# Shaping a minibinder for the helices of Skp

A lone tyrosine sits among the leucines, valines and many polar side chains of a helical site on Skp, a periplasmic chaperone for outer membrane proteins. The target here is the Flavobacteriaceae protein, possibly just one domain of it, and the binder is a 69-residue miniprotein. However plausible they look, all structures and binding effects below are computed, not measured.

Target sequence: MNLYKKFALTALIVLFATFQGASQEVAYVNSLVVINSMPETKVAQQQLDQFRQVLNQEYDSKVNAFQTKLAQAQQKASSGGYTVAQQKEVEATLGKEEQQLRDLETSSVKKIKDKENSLYQPIYNKANTAIADVAKASGFKIVLDSSAGIVLYAEASTDITQRVIDKLK

Starting binder: MSEEEKERRKKLLEELRELAKENGFSDEEAEEEVKEFEESLDKNPDGIFELGAAIVILAWAKFKKPFNS

In silico complex, binder last:
Amino acid sequence: MNLYKKFALTALIVLFATFQGASQEVAYVNSLVVINSMPETKVAQQQLDQFRQVLNQEYDSKVNAFQTKLAQAQQKASSGGYTVAQQKEVEATLGKEEQQLRDLETSSVKKIKDKENSLYQPIYNKANTAIADVAKASGFKIVLDSSAGIVLYAEASTDITQRVIDKLK
Amino acid sequence: MSEEEKERRKKLLEELRELAKENGFSDEEAEEEVKEFEESLDKNPDGIFELGAAIVILAWAKFKKPFNS
Repeated sequence: MNLYKKFALTALIVLFATFQGASQEVAYVNSLVVINSMPETKVAQQQLDQFRQVLNQEYDSKVNAFQTKLAQAQQKASSGGYTVAQQKEVEATLGKEEQQLRDLETSSVKKIKDKENSLYQPIYNKANTAIADVAKASGFKIVLDSSAGIVLYAEASTDITQRVIDKLK
Repeated sequence: MSEEEKERRKKLLEELRELAKENGFSDEEAEEEVKEFEESLDKNPDGIFELGAAIVILAWAKFKKPFNS
């Protein structure tokens, strides 16, 4: 989570003020601690790492092939083996292949992001369900995420992190 | 940018510099390629093929150099 949430700080201050005059309605959970406690997270990390490795191997293979083509073209050009027209055609073809390698990097970044999202979606869903169940069982109306370090103080009774972890086993 | 990311980038740029010199680039030519690659990293900070991308940049630049030796 790399979002900046100035509005989250403001909302927390307002909720704190209203809490001073009412029953306890707000709980806090450290979502990163919960997610990292789940064994599914380790499996997802391993699967994502394996997917990155497959994409890296494919890319490296194409880079090696491109280097070989460039070396062969350079050697033939150095020995006078191209007409002017042939040299222009070879340069255009290899320039297109170079661009395809740059495009492959861009598409691979997207593939990894999509893979990460798909691997983590069921983990987030399971964690969110457990958070909601613990909050309901405890009478809390709102649960705020404390993982970004913006919660300066919360009494232990309002922190449901360990209870959520226990619920998830 | 974190200190770990700065150190990884520094190491990658040094590897590119050495690779360029091994492939016949002068010190000045190598620094030019390193600068261009660093600018590319700044534009695409989520890049995942950093070393491979550097190799493509160098190989393409070397191919386009005049053949004078």

The binder's third helix makes the initial interface. At one end, its I48 and F49 lie against the target around that tyrosine, Y59, and the stretch from S108 to I112. Binder I55 and V56 meet target V63 in the middle, and binder W60 and F63 cover target L70 and L94 farther along.

Every substitution is in the binder. Each design is built on and compared with the reference, meaning the best design so far.

## Design 1: V56A

Re: V56A on this binder, the prediction is looser binding. Binder V56 rests against target V63, E98 and L101, while the alanine variant has no reliable docked structure. Removing two methyl groups plausibly leaves this patch underfilled in the starting binder, so the valine stays.

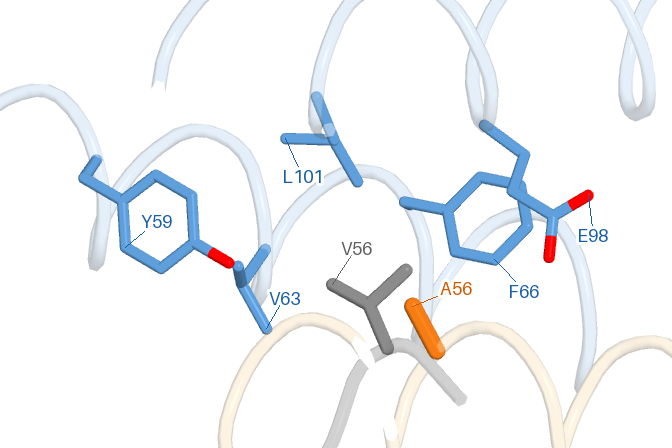
V56A near target Y59, V63, F66, E98 and L101, with the old side chain gray, the new one orange and target residues blue. Here and below, any dashes link polar atoms that lie close in one sampled model; the description keeps to bonds found in a majority of the models.

## Design 2: D46V+I48Q+A59V+W60L

So here's the deal with D46V+I48Q+A59V+W60L: it is predicted to bind worse. Binder D46 and A59 only graze the target, but I48 covers target S108, V109 and I112, and W60 spans L70, L94, G95 and E98. The variant cannot be placed with confidence. Making one hydrophobic contact polar and shrinking another could both hurt, though their effects can't be separated. None of the four is kept.

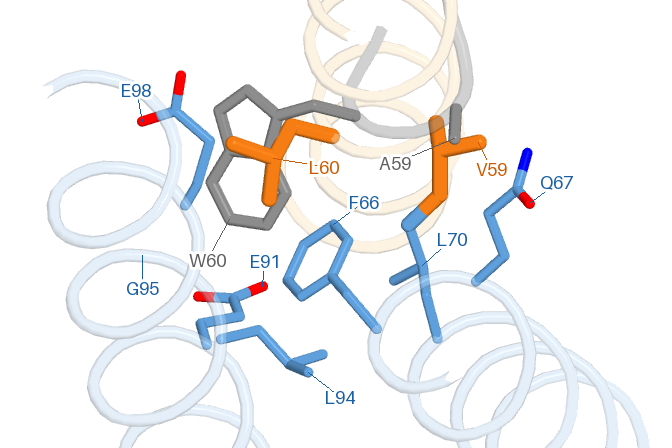
W60L and A59V beside target F66, Q67, L70, E91, L94, G95 and E98.

## Design 3: A53L

A53L is likely to be highly beneficial for binding, relative to the reference. The alanine hardly reaches target Y59 and E105, whereas leucine settles against R102. An arginine's aliphatic stem offers a useful nonpolar surface, which the longer side chain probably exploits.

Nearby, binder E36 gains packing and a salt bridge with target R102, and binder N44 meets E105, while binder I48 leaves V109. This design becomes the reference.

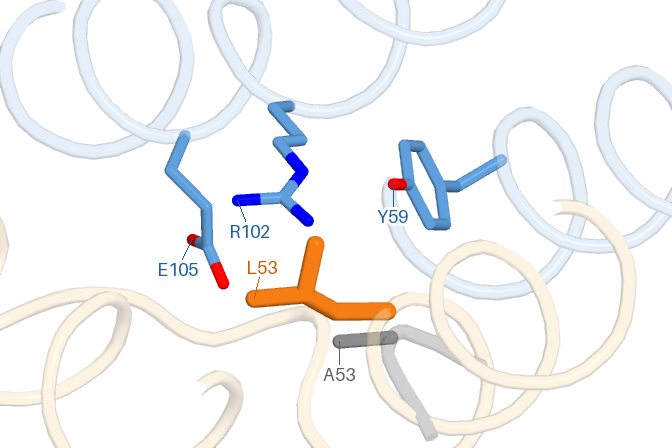
A53L with target Y59, R102 and E105.

## Design 4: L53M

The binding outlook for L53M is likely negative. Methionine still lies against target R102, but binder D46 loses its contact with V109, and binder F49 loses a backbone hydrogen bond to E105. Reaching the arginine is apparently not enough. Leucine's branched, less flexible shape may seat the helix better, and it is retained.

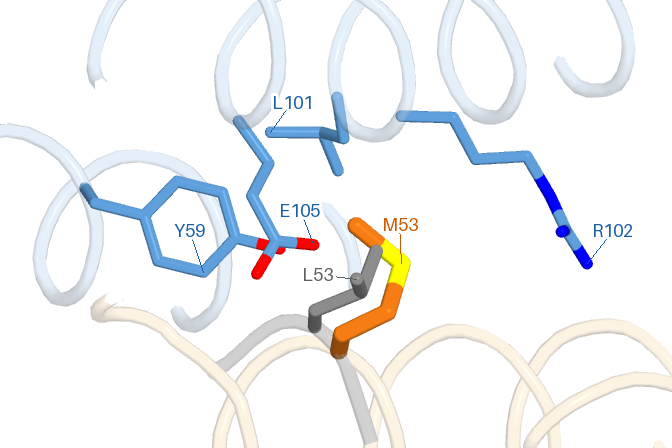
L53M among target Y59, L101, R102 and E105.

## Design 5: E50L+I57L

For E50L+I57L, the computed result is a large loss in affinity. In the reference, binder E50 just brushes target E105 and binder I57 leans on R102. No dependable complex emerges for the variant. One substitution removes a charge and the other moves a side-chain branch, and this pair alone can't tell us which matters. Both are dropped.

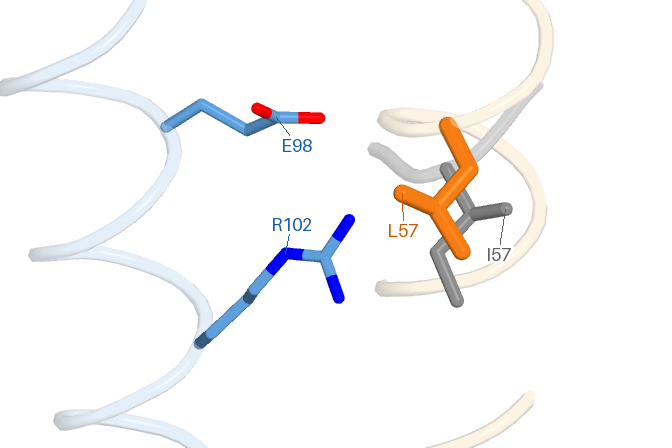
I57L next to target E98 and R102.

## Design 6: E36K+F49N+L53M+F63W

With E36K+F49N+L53M+F63W, the binder is predicted to hold the target far more loosely. Lysine puts a positive charge where binder E36 pairs with target R102. Asparagine replaces a ring touching target L55, N56, Y59, L104, E105 and S108, and tryptophan adds bulk where binder F63 meets L70, A73, Q74 and L94. L53M is already unfavorable alone. With so many suspects and no trustworthy pose, blame can't be assigned, and the reference stands.

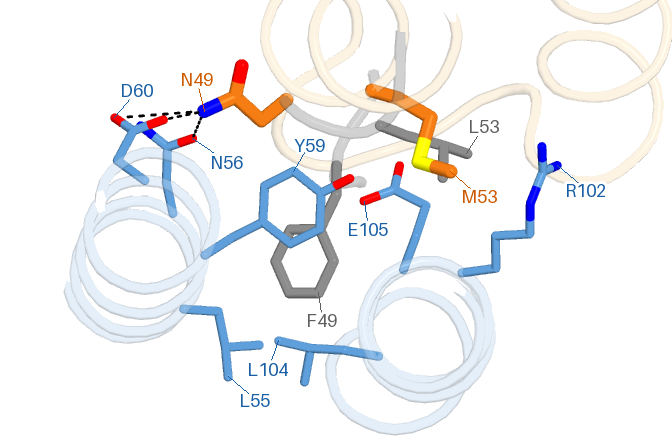
F49N and L53M with target L55, N56, Y59, D60, R102, L104 and E105.

## Design 7: F37L+S40Y

Here's the deal with F37L+S40Y: it is expected to bind better. Both positions are in the binder's second helix, and neither touches the target consistently before or after.

The interface changes elsewhere. Binder E15 gains a hydrogen bond to target Q67, while binder P45 packs against R52 and D46 forms a salt bridge with it. The binder's E36 and N44 give up their contacts with target R102 and E105. My guess is that altered packing within the binder changes how it sits, though neither substitution can be credited individually. Both go into the new reference.

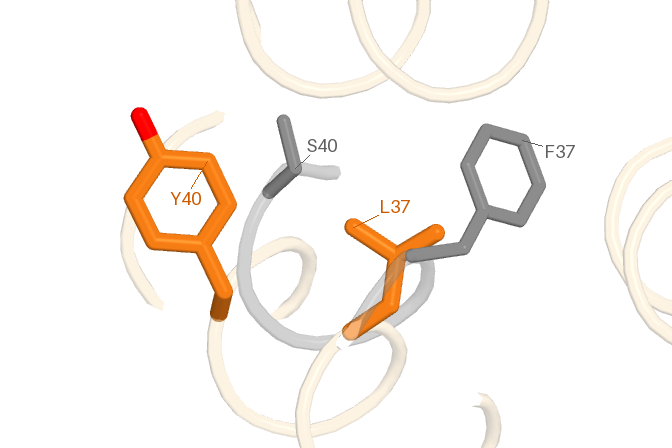
S40Y and F37L, with the old binder laid onto the new pose and no target residue close enough to draw.

## Design 8: V56A

Relative to this reference, V56A is likely to be strongly detrimental to binding. Binder V56 now touches target F66 as well as V63, E98 and L101, and trimming it again leaves the docking uncertain. With these surroundings, the binder seems to rely on valine to fill that mostly hydrophobic patch. V56 remains.

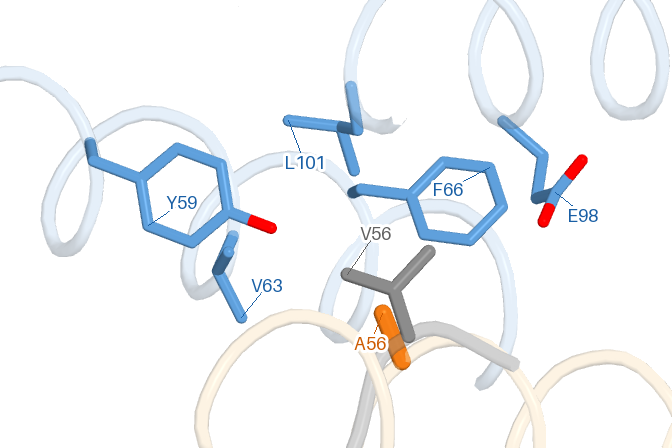
V56A facing target Y59, V63, F66, E98 and L101.

## Design 9: F67I

The predicted binding outlook for F67I is strongly negative. Near the binder's C-terminus, F67 rests on target Q87, whereas isoleucine finds no lasting contact. A flat ring can lie along a glutamine side chain, and the shorter isoleucine may fall short with the helix end arranged as it is here. The reference is unchanged.

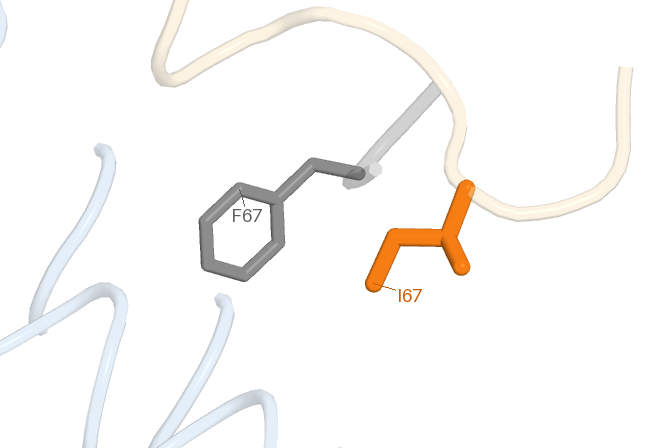
F67I, with the old binder superposed on the new pose and no target residue near enough to show.

## Design 10: E50L

E50L comes out with a large predicted loss in affinity. Binder E50 has only a glancing contact with target E105, leucine has no persistent one, and the binder shifts position. Those contacts don't explain so big an effect. Glutamate might support the binder's own structure, as acidic residues often do near the start of a helix. It stays, and E50L alone could account for design 5.

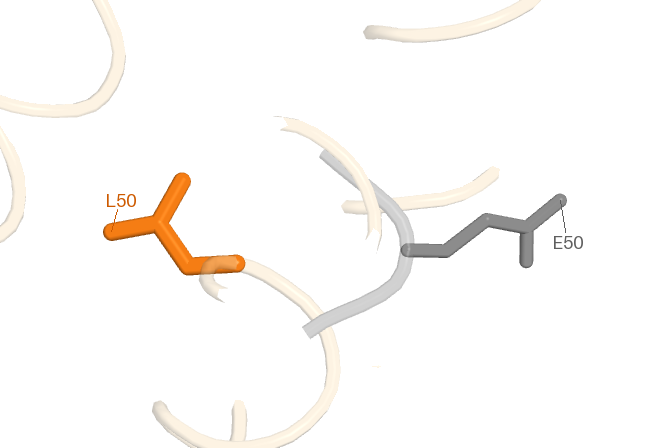
E50L, with the old binder overlaid on the new pose and no target residue within drawing range.

## Design 11: F49D

Re: F49D, the modelled binding is far looser. Binder F49 nestles between two target helices, touching L55, N56 and Y59 on one and E105, S108, V109 and I112 on the other. The variant has no convincing pose. Aspartate probably fails to fill that space while burying a charge near target E105, so phenylalanine is kept.

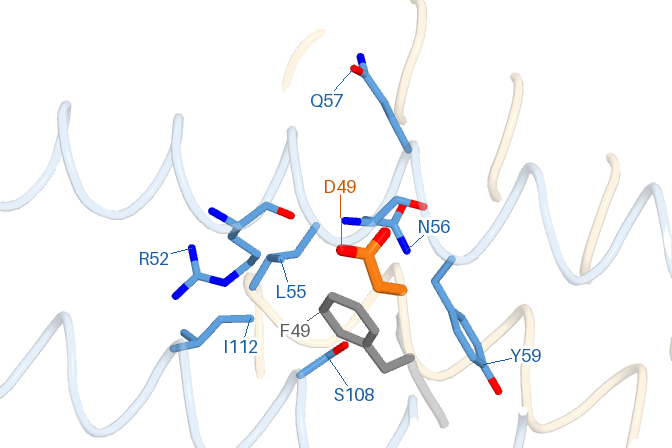
F49D laid onto the earlier pose, with target R52, L55, N56, Q57, Y59, S108 and I112.

## Design 12: L53N+I57F+F67L+N68H

The story with L53N+I57F+F67L+N68H is that it is predicted to bind much worse. The binder moves: N53 hydrogen-bonds to target D60 and touches V63, leaving leucine's partners R102 and E105, and F57 sits on L101 instead of R102. Binder L67 loses target Q87, and position 68 makes no stable contact either way.

Binder Y40 and the I48 backbone gain hydrogen bonds to target E105, but the links to Q67 and R52 from design 7 disappear. The new hydrogen bonds apparently don't compensate, and the set is discarded.

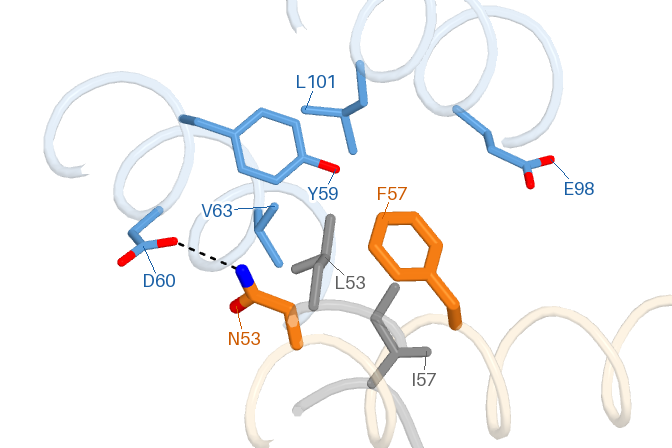
L53N and I57F near target Y59, D60, V63, E98 and L101, with the old binder laid onto the new pose.

## Design 13: L12M+D46P+F49L+E50L

L12M+D46P+F49L+E50L is likely to be very detrimental to binding. Binder L12 only skims target D60, but proline removes D46's salt bridge to target R52, and leucine replaces the well-surrounded F49 ring. The variant's placement is unresolved. Because E50L is very costly by itself, this says little about the other three, and none carries forward.

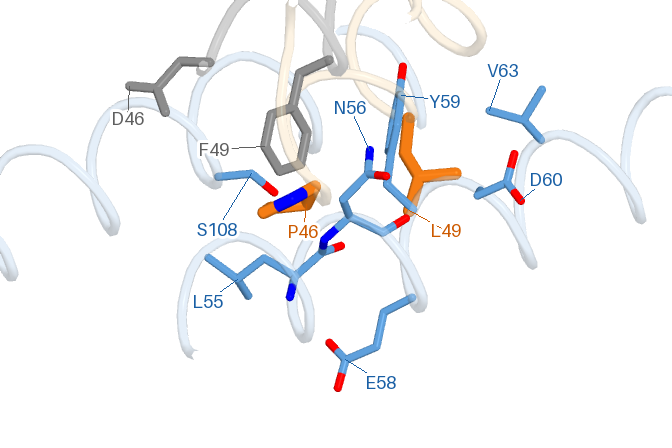
F49L and D46P placed on the earlier pose, beside target L55, N56, E58, Y59, D60, V63 and S108.

## Design 14: E5Q+D46W+E50H+I57Y

For E5Q+D46W+E50H+I57Y, the computed binding outlook is very poor. Binder E5 and E50 make marginal contacts with target Q53 and E105, respectively, while D46 pairs with R52 and touches I112, and I57 lies on R102. No credible docking results. Losing three acidic groups and adding bulky rings could disturb both charge pairing and fit, but no single cause is isolated. The reference holds.

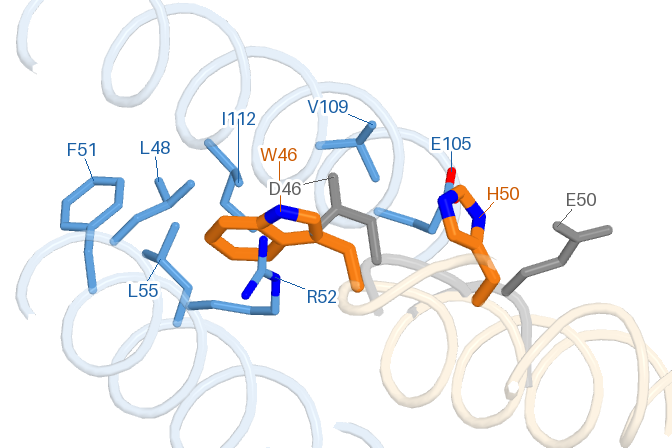
D46W and E50H laid onto the earlier pose, with target L48, F51, R52, L55, E105, V109 and I112.

## Design 15: I55T+F67I

I55T+F67I gives a large drop in predicted affinity. Threonine packs on target V63, which binder I55 only grazes, while I67 trades the ring's Q87 contact for faint ones with target Q74 and S78.

Binder E36 regains its salt bridge to target R102, and binder I48 gains packing on L55 and a backbone hydrogen bond to E105. The Q67 and R52 links from design 7 are lost, however. F67I could explain the drop alone, so threonine's effect is unclear. Neither is adopted.

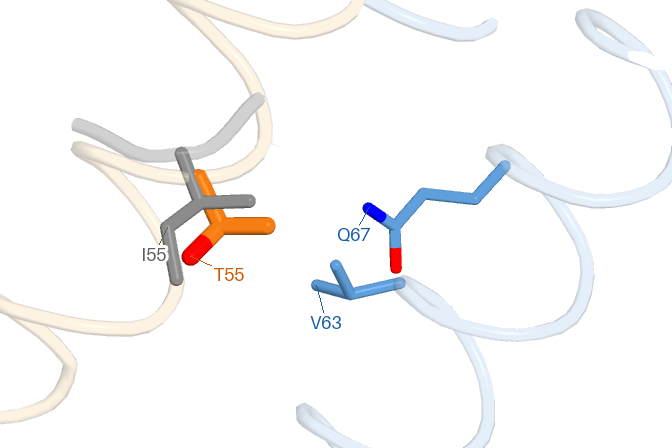
I55T beside target V63 and Q67.

## Design 16: F49Y

Re: F49Y, the prediction is much looser binding. Just one hydroxyl is added to the ring lying among target L55, Y59, V109 and I112, yet the complex can no longer be modelled reliably. The pocket may lack either room or a hydrogen-bond partner for it. Together with F49D, this suggests a need for a snug, nonpolar side chain, and F49 stays.

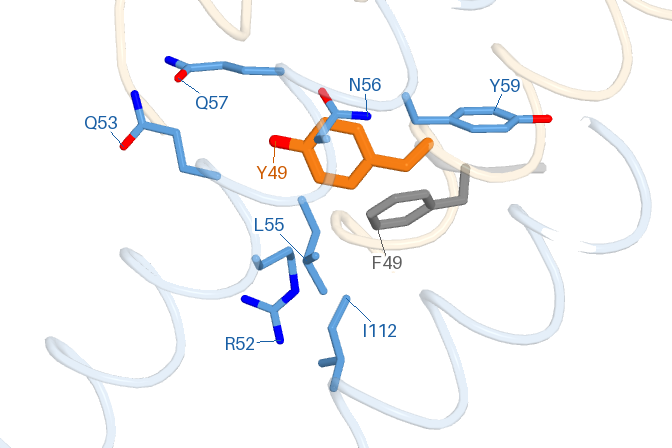
F49Y set on the earlier pose, with target R52, Q53, L55, N56, Q57, Y59 and I112.

## Design 17: G47A+V56A+P66F+F67I

So here's the deal with G47A+V56A+P66F+F67I: it is predicted to bind better. Binder P66 scarcely reaches target Q74, while phenylalanine lies against both Q74 and S78. Binder I67 now holds the Q87 contact. Binder A56 keeps target V63 and F66 but gives up E98 and L101, and loop position 47 has no regular contact before or after. Elsewhere, binder E5, I48 and L53 gain packing on target Q53, R52 and Y59, respectively, while binder D46 leaves I112.

V56A and F67I each hurt alone, so context matters. Replacing proline may regularize the helix end while adding a ring, and replacing glycine may stiffen the loop, but neither is tested separately. All four are kept.

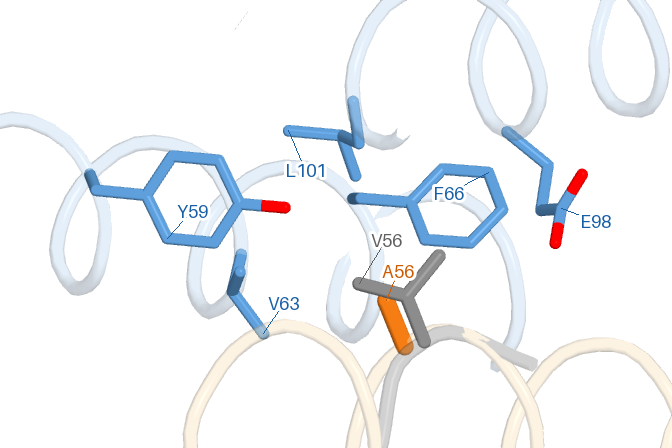
V56A alongside target Y59, V63, F66, E98 and L101.

## The resulting binder

Design 17 is the best overall, with a confidently modelled interface and far better predicted binding than the start. It carries F37L+S40Y+G47A+A53L+V56A+P66F+F67I.

Final binder: MSEEEKERRKKLLEELRELAKENGFSDEEAEEEVKELEEYLDKNPDAIFELGLAIAILAWAKFKKFINS

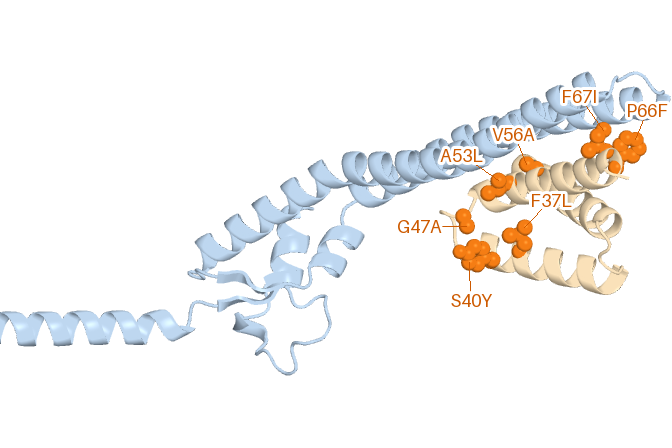
The whole final complex, with the target pale blue, the binder pale orange and side chains that differ from the start as orange spheres.

## What this target wants

The predictions favor a helix that lays nonpolar side chains along the target's helices. Binder position 49 wants phenylalanine between target L55, Y59, V109 and I112, and position 53 does best with leucine against Y59, R102 and E105. Binder I57 also rests on target R102, and W60 and F63 cover L70 and L94, although these three are only changed in combinations.

Around the edges, the favored model has salt bridges from binder D46 to target R52 and from binder R8 to D60, plus a hydrogen bond from binder E15 to Q67. Binder L37 and Y40 appear to help indirectly, as a pair, and binder F66 extends the interface to target Q74 and S78.

The predictions argue against aspartate or tyrosine at binder position 49, alanine or methionine at 53, and leucine in place of E50, despite that glutamate's minimal contact. They also disfavor shrinking binder V56 or F67 in isolation: alanine and isoleucine there are favored only in the design that also carries A47 and F66.